# Antibody variants against a GATA-type domain-containing protein

The target was a GATA-type domain-containing protein from Cyanobacteriota, or possibly one domain of it.

Target sequence, whose residues carry no prefix: MLVILQKEQILSTDSVCQNCLWANQQGSPRWQGGKLSCGHCLGTSEPRQPQLYECQMGFRLVNIV

Starting antibody Fv, numbered sequentially along its heavy (H:) and light (L:) chains: VH: QVQLVQSGAEVKKPGASVKVSCKASGYTFTDKLIHWVRQAPGQGLEWVGWINIKFGRPFYAQKFRGRVTMTRDTSISTAYMELSRLRSDDTAVYYCARVTVLRRRAILKYWGRGTLVTVSS VL: QAVLTQPPSVSGAPGQRVTISCTGSSSNIGDDSPVHWYQQLPGTAPKLLIYGNSNRPSGVPDRFSGSKSGTSASLAITGLQAEDEADYYCQSVDFERYDAVFGGGTQLTVL

Predicted structure:
């Protein structure tokens, strides 16, 4: 599940991505198979840390389980 | 009633900067994004960028990065677009537009009347 | 140069049907990007006409319809009226440029 990281809080993509022109037809992130088409992967050098992404709005995202 | 009231026309010299304002009313200003779109005389619409009002986070079209700054003042429900190092081909009507969500899709439904910026020597 | 291509002008007589094309590419309309349409009367701001390829917002007559296929979209206006004389713009998003993109606009003349 993709979530948005904001300093000291986690935001649902449902409440944010509906307002984004780059969202898919359901108002969700364009996320498939670990690839974010409405943004890009930032990577991580730490194997135990979740993969970070950045959307075109500049929000940081992480996929959590 | 959603309304977006823009500042008046501006005349500028090349190399100057212009700051256009867009005052919002009829909704909670921090709940929606503001887009900026321009239209040169006799030309089509061109997207400049958007600003997330709640977090103050702008995103700029590639053509304008480095020259455009989008800000807001939530205390007066006003968004701003500033364009620097003006050129004659920046002469255009500059619109602010508010995002509305319909069927979970973001669309530009509410528009200001536009602000004419003329750049001439 | 507009990213989305529209005919510069179209015309029709009252009561007739006209269509306005909007041609993009695999990086925008062809990448499952929705197409929106705006009507712009002279001296006014654009007005939303069609959103999400084919949906009409409240207050838009059902004689306006939209469709999308492949890398192209189309706006159809049936029962053409004098008040439909305006400029029409398609809009989508592009994932190579990461921009919102507009068509170049189509001037509709009602004869």
């Amino acid at each position: 599940m993709l979530v948005i990281l904001q300093k000291e809080q986690i935001l649902s993509t449902d409440s944010v991505c509906q307002n984004c022109l780059w969202a898919n037809q359901q108002g969700s992130p364009r996320w498939q198979g670990g690839k974010l088409s409405c943004g890009h992967c930032l990577g991580t050098s730490e194997p135990r840390q979740p993969q970070l992404y950045e959307c075109q709005m500049g929000f940081r995202l992480v996929n959590i389980v | 009633q959603v309304q977006l009231v823009q500042s008046g026309a501006e005349v500028k010299k090349p190399g100057a900067s212009v700051k256009v304002s867009c005052k919002a009313s009829g909704y909670t200003f921090t709940d929606k994004l503001i887009h900026w779109v321009r239209q040169a005389p006799g030309q089509g619409l061109e997207w400049v960028g958007w600003i997330n009002i709640k977090f103050g986070r702008p995103f700029y079209a590639q053509k304008f990065r480095g020259r455009v700054t989008m800000t807001r003042d939530t205390s007066i429900s006003t968004a701003y677009m500033e364009l620097s190092r003006l050129r004659s081909d920046d002469t255009a009507v500059y619109y602010c537009a508010r995002v509305t969500v319909l069927r979970r899709r973001a669309i530009l439904k509410y528009w200001g009347r536009g602000t004419l910026v003329t750049v001439s020597s | 140069q507009a990213v989305l291509t529209q005919p510069p002008s179209v015309s029709g007589a009252p009561g007739q049907r006209v269509t306005i094309s909007c041609t993009g590419s695999s990086s925008n309309i062809g990448d499952d990007s929705p197409v929106h349409w705006y009507q712009q009367l002279p001296g006014t701001a654009p007005k939303l006409l069609i959103y999400g390829n084919s949906n009409r917002p409240s207050g838009v007559p059902d004689r306006f319809s939209g469709s999308k296929s492949g890398t192209s979209a189309s706006l159809a206006i049936t029962g053409l009226q004098a008040e439909d004389e305006a400029d029409y713009y398609c809009q989508s998003v592009d994932f190579e440029r990461y921009d919102a993109v507009f068509g170049g606009g189509t001037q509709l003349t009602v004869l």

Every structure and every mutation's effect described here was predicted by computer, and none was measured.

## H:L33N

The variant H:L33N gave a predicted gain over the starting antibody. Leucine at this CDR-H1 position had only grazed the target's N19 and M57, whereas asparagine formed a hydrogen bond to the backbone of N19. A small amide plausibly suited that polar backbone better than a hydrocarbon did, although contacts also shifted in other loops. This variant became the working design.

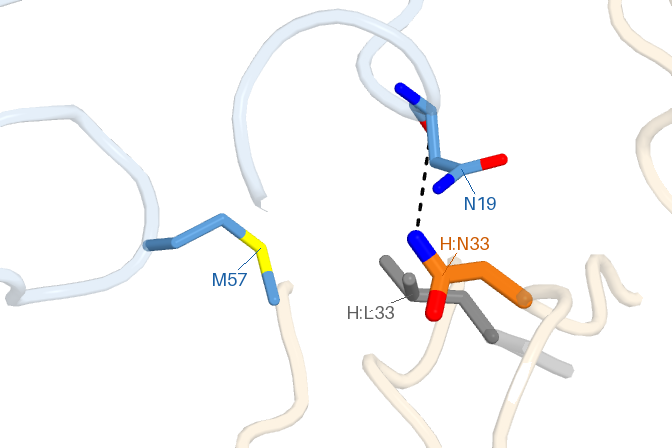
H:L33N beside target N19 and M57, with the old side chain in gray, the new one in orange and target residues in blue. Dashes in these pictures mark polar contacts in a single prediction; the description keeps to bonds found in a majority of the models.

## H:F55M + L:S33T

Pairing H:F55M + L:S33T left the prediction essentially unchanged. In CDR-H2, phenylalanine had rested against the target's Q6, L11 and F59, while methionine lay against G58 and F59, perhaps serving as an adequate hydrophobic substitute. In CDR-L1, threonine stayed at the fringe of the interface, as serine had. Neither mutation was kept.

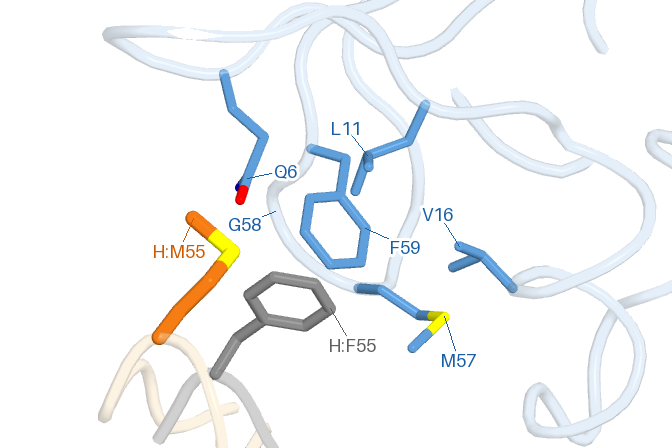
H:F55M with target Q6, L11, G58 and F59 among its surroundings.

## L:P34D

L:P34D brought neither a predicted gain nor a loss. The CDR-L1 proline had brushed the target's R30, and aspartate instead hydrogen-bonded to Q25. Elsewhere, H:R105 lost a hydrogen bond to the backbone of N24, so the changes may have offset one another. The working design stayed as it was.

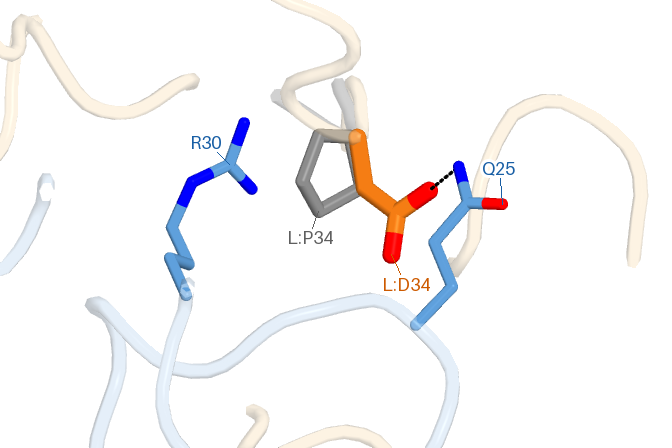
L:P34D near target Q25 and R30.

## H:R104G + L:P34D

A predicted gain came from H:R104G + L:P34D. The CDR-H3 arginine had leaned on the target's Q26, while glycine made a backbone-to-backbone hydrogen bond with G27. L:D34 again bonded to Q25.

Since L:P34D alone had made no difference, the glycine appeared to matter, either by itself or together with the aspartate. Its flexibility may have let the loop bring its main chain up to the target. Both mutations joined H:L33N in the working design.

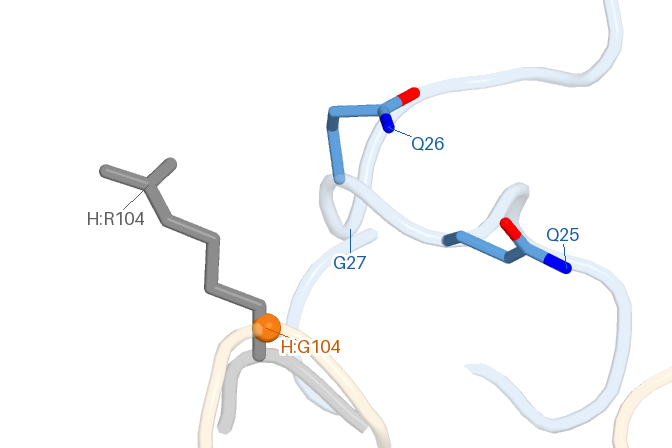
H:R104G alongside target Q25, Q26 and G27.

## H:H35L

H:H35L produced a predicted loss and was set aside. Both histidine and leucine at this CDR-H1 position sat against the target's L21, so that contact did not explain the result. The flat shape or polar nitrogens of histidine may have provided a fit that leucine could not reproduce.

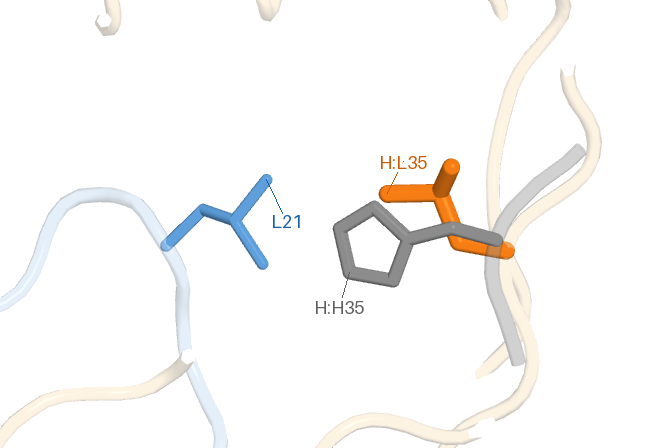
H:H35L next to target L21.

## H:H35A + H:R105L

With H:H35A + H:R105L, the predicted loss was large. Alanine gave up the histidine's contact with the target's L21, and L:V93 lost touch with L21 too. In CDR-H3, leucine met Q25 just as arginine had. A gap beside L21 was a plausible cause, but neither mutation was tested alone. Both were dropped.

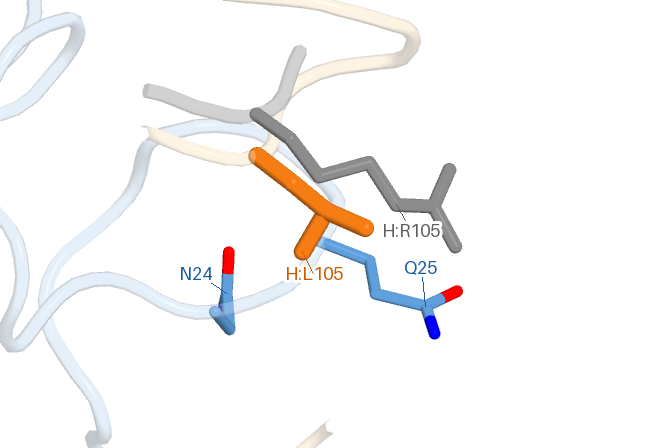
H:R105L with target N24 and Q25.

## H:R105H

The prediction held steady for H:R105H. Histidine preserved the contact with the target's Q25, suggesting that this spot did not require arginine's length or firm positive charge. The bond from H:G104 to G27 disappeared, while H:N52 picked up contacts with M57 and F59. The working design retained arginine.

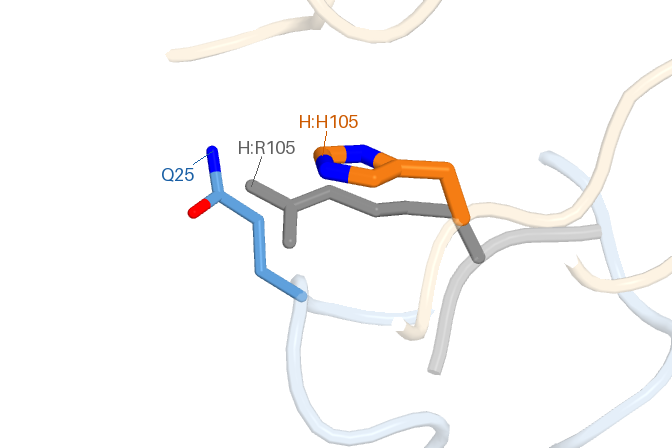
H:R105H beside target Q25.

## H:F55Q + H:V99H

Combining H:F55Q + H:V99H led to a large predicted loss. Glutamine in CDR-H2 still reached the target's F59 but no longer Q6. In CDR-H3, histidine kept valine's contact with N19, added a hydrogen bond to its backbone and touched L21.

However, H:G104 lost its bond to G27, and H:A106 its contact with N19. The bulkier histidine may have displaced the loop, the missing phenyl ring may have weakened packing, or both. The pair was discarded.

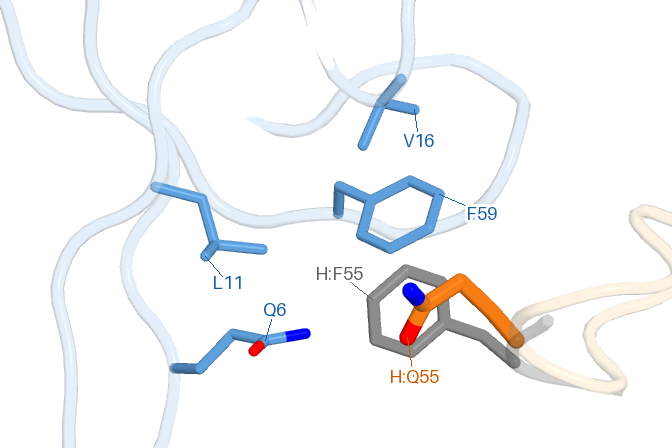
H:F55Q among target Q6, L11, V16 and F59.

## H:N52S + L:D32G

H:N52S + L:D32G came out about level with the working design and was not adopted. The CDR-H2 asparagine had only skimmed the target's V16, M57 and F59, and serine skimmed M57 alone. In CDR-L1, glycine lost the backbone hydrogen bond to R30. A new bond from L:Y98 to the backbone of G39 may have compensated.

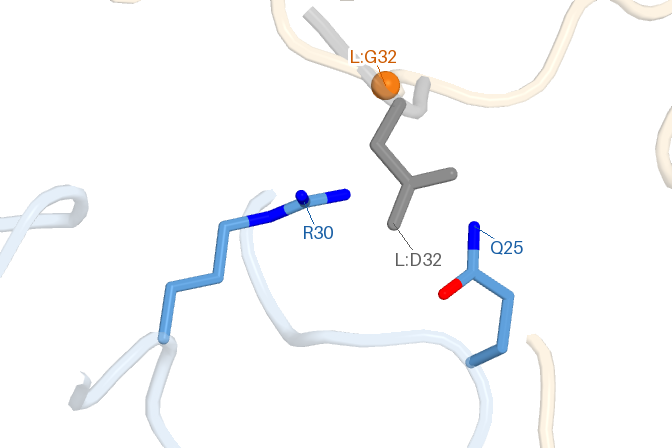
L:D32G near target Q25 and R30.

## H:R57L

Little changed in the prediction with H:R57L. Leucine could not make the CDR-H2 arginine's hydrogen bond to the backbone of the target's G58, but it stayed against F59. That bond apparently contributed little, or nonpolar contact made up for it. Arginine remained in place.

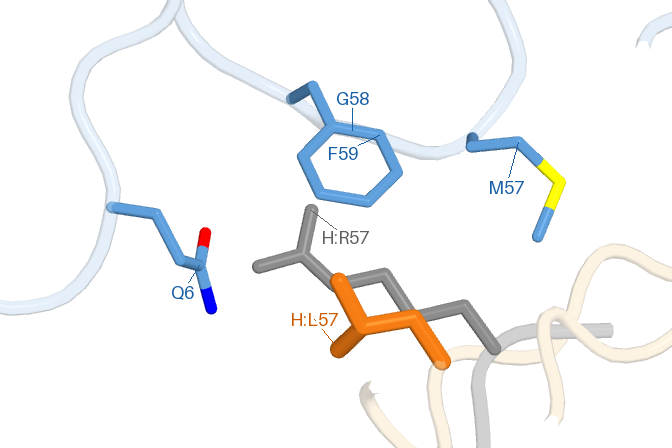
H:R57L with target Q6, M57, G58 and F59.

## L:A100F

L:A100F caused a large predicted loss and was rejected. Alanine in CDR-L3 already reached the target's L21, and phenylalanine found no additional partner. Meanwhile, the backbone of L:D32 lost its hydrogen bond to R30. The ring may have been too big for the space, nudging the light chain out of position.

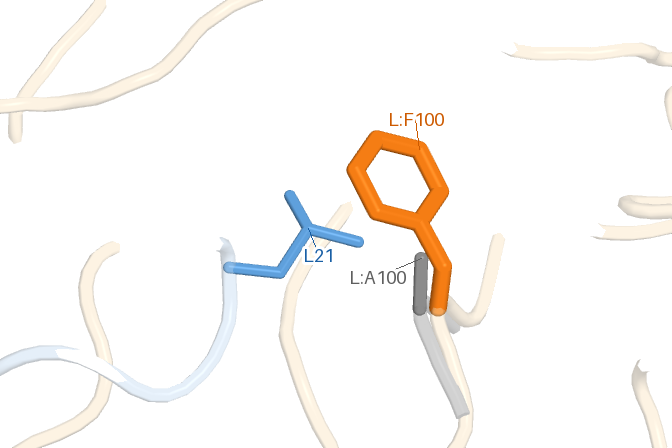
L:A100F next to target L21.

## H:P58A

For H:P58A, the result was a predicted gain. Proline and alanine at this CDR-H2 position both made only glancing contact with the target's M57, and no new interaction explained the improvement. Removing proline's backbone constraint may have helped neighboring residues settle. The mutation was added to the working design.

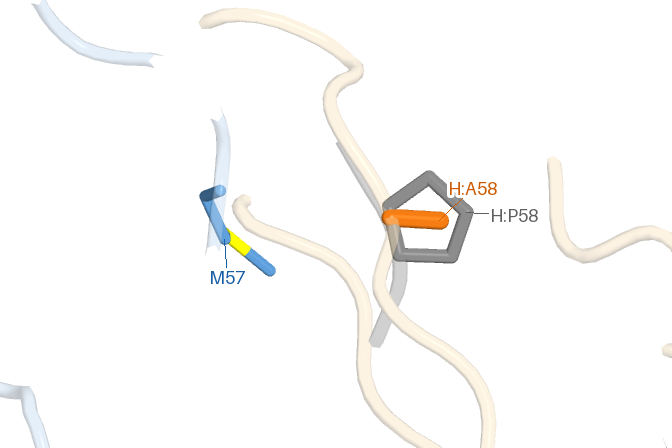
H:P58A near target M57.

## H:N33H + H:W50I

H:N33H + H:W50I registered a predicted loss. Histidine touched the target's N19 but lacked asparagine's hydrogen bond to its backbone. The CDR-H2 tryptophan had spanned C20, W22, Q56 and M57 and hydrogen-bonded to Q56, whereas the smaller isoleucine hardly reached the target. Either the missing bonds or the reduced coverage could have been responsible, and neither mutation was carried forward.

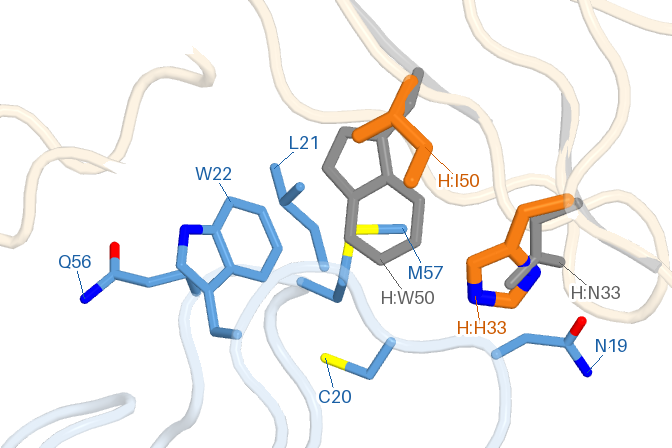
H:N33H + H:W50I with target N19, C20, L21, W22, Q56 and M57.

## H:D31P + H:F59Y

The predicted effect of H:D31P + H:F59Y was neutral. The CDR-H1 aspartate had bonded to the target's N19 through its own backbone, and proline did the same, which probably made the side chain replaceable. In CDR-H2, tyrosine kept phenylalanine's contact with Q56 but not with M57. The working design was left alone.

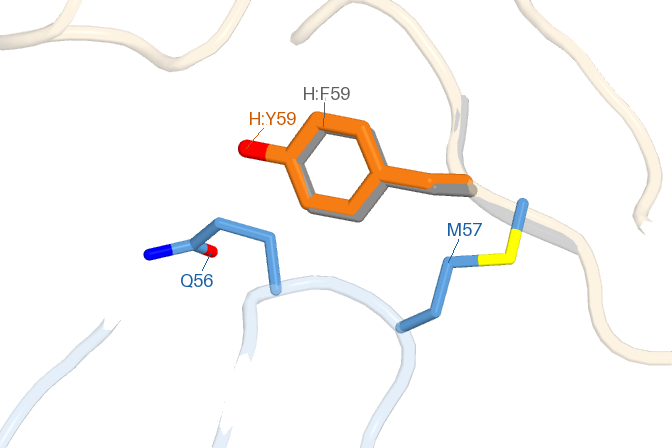
H:F59Y beside target Q56 and M57.

## H:L108N + L:Q91F

H:L108N + L:Q91F resulted in a predicted loss and was not retained. The CDR-H3 leucine had nestled against the target's L21, and the CDR-L3 glutamine had lightly touched it. Neither replacement held a consistent target contact, and H:A106 also let go of L21. Thinner hydrophobic cover there was a reasonable explanation, though the two mutations' effects could not be separated.

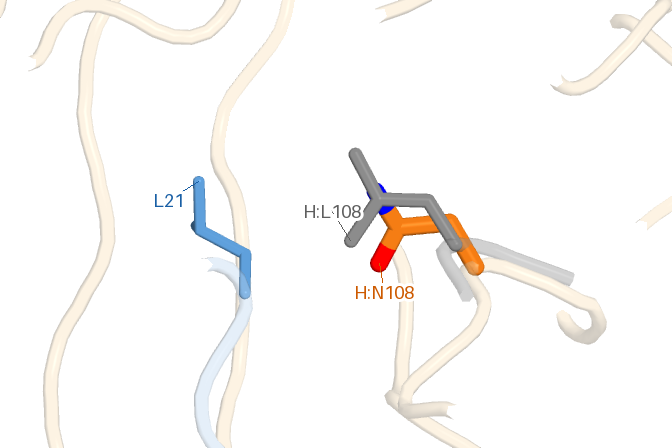
H:L108N with target L21.

## The final design: H:L33N + H:P58A + H:R104G + L:P34D

The best design overall showed a large predicted gain over the start, and its interface was modelled with moderate confidence.

Final sequence: VH: QVQLVQSGAEVKKPGASVKVSCKASGYTFTDKNIHWVRQAPGQGLEWVGWINIKFGRAFYAQKFRGRVTMTRDTSISTAYMELSRLRSDDTAVYYCARVTVLRGRAILKYWGRGTLVTVSS VL: QAVLTQPPSVSGAPGQRVTISCTGSSSNIGDDSDVHWYQQLPGTAPKLLIYGNSNRPSGVPDRFSGSKSGTSASLAITGLQAEDEADYYCQSVDFERYDAVFGGGTQLTVL

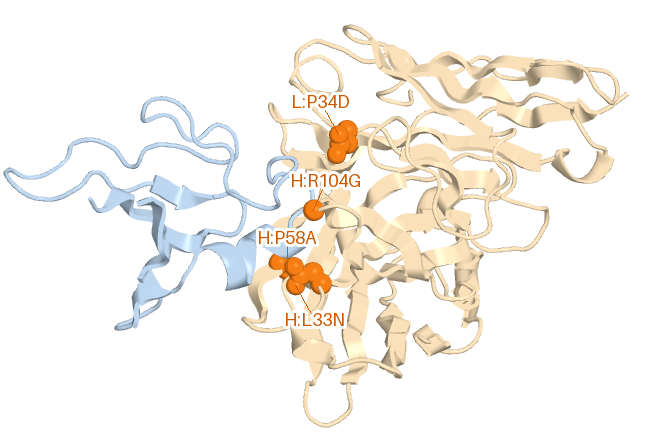
The whole final complex, with the target in pale blue, the antibody in pale orange and side chains that differ from the start as orange spheres.

## What this target wants from a binder

The predictions favored a snug, largely hydrophobic cradle for the target's L21 and W22, built from H:H35, H:W47, H:W50, H:A106, H:L108, L:V93, L:F95 and L:A100. Beside it, aromatic side chains at H:50, H:55 and H:59 covered the patch containing Q56, M57 and F59.

Around that core, they favored a small amide at H:33 to bond with the backbone of N19, and glycine at H:104 to meet G27, accompanied by aspartate at L:34 facing Q25. Alanine was preferred over proline at H:58. Positions such as H:31, H:57 and L:32 tolerated the substitutions tried.

The changes to avoid, by these predictions, were replacing H:H35 with leucine and putting a bulky ring at L:100. Paired mutations also cautioned, less directly, against shrinking H:H35 or H:W50, enlarging H:V99, and making H:F55 or H:L108 polar. An added hydrogen bond did not guarantee a predicted gain, and every predicted loss included a mutation close to the target's L21.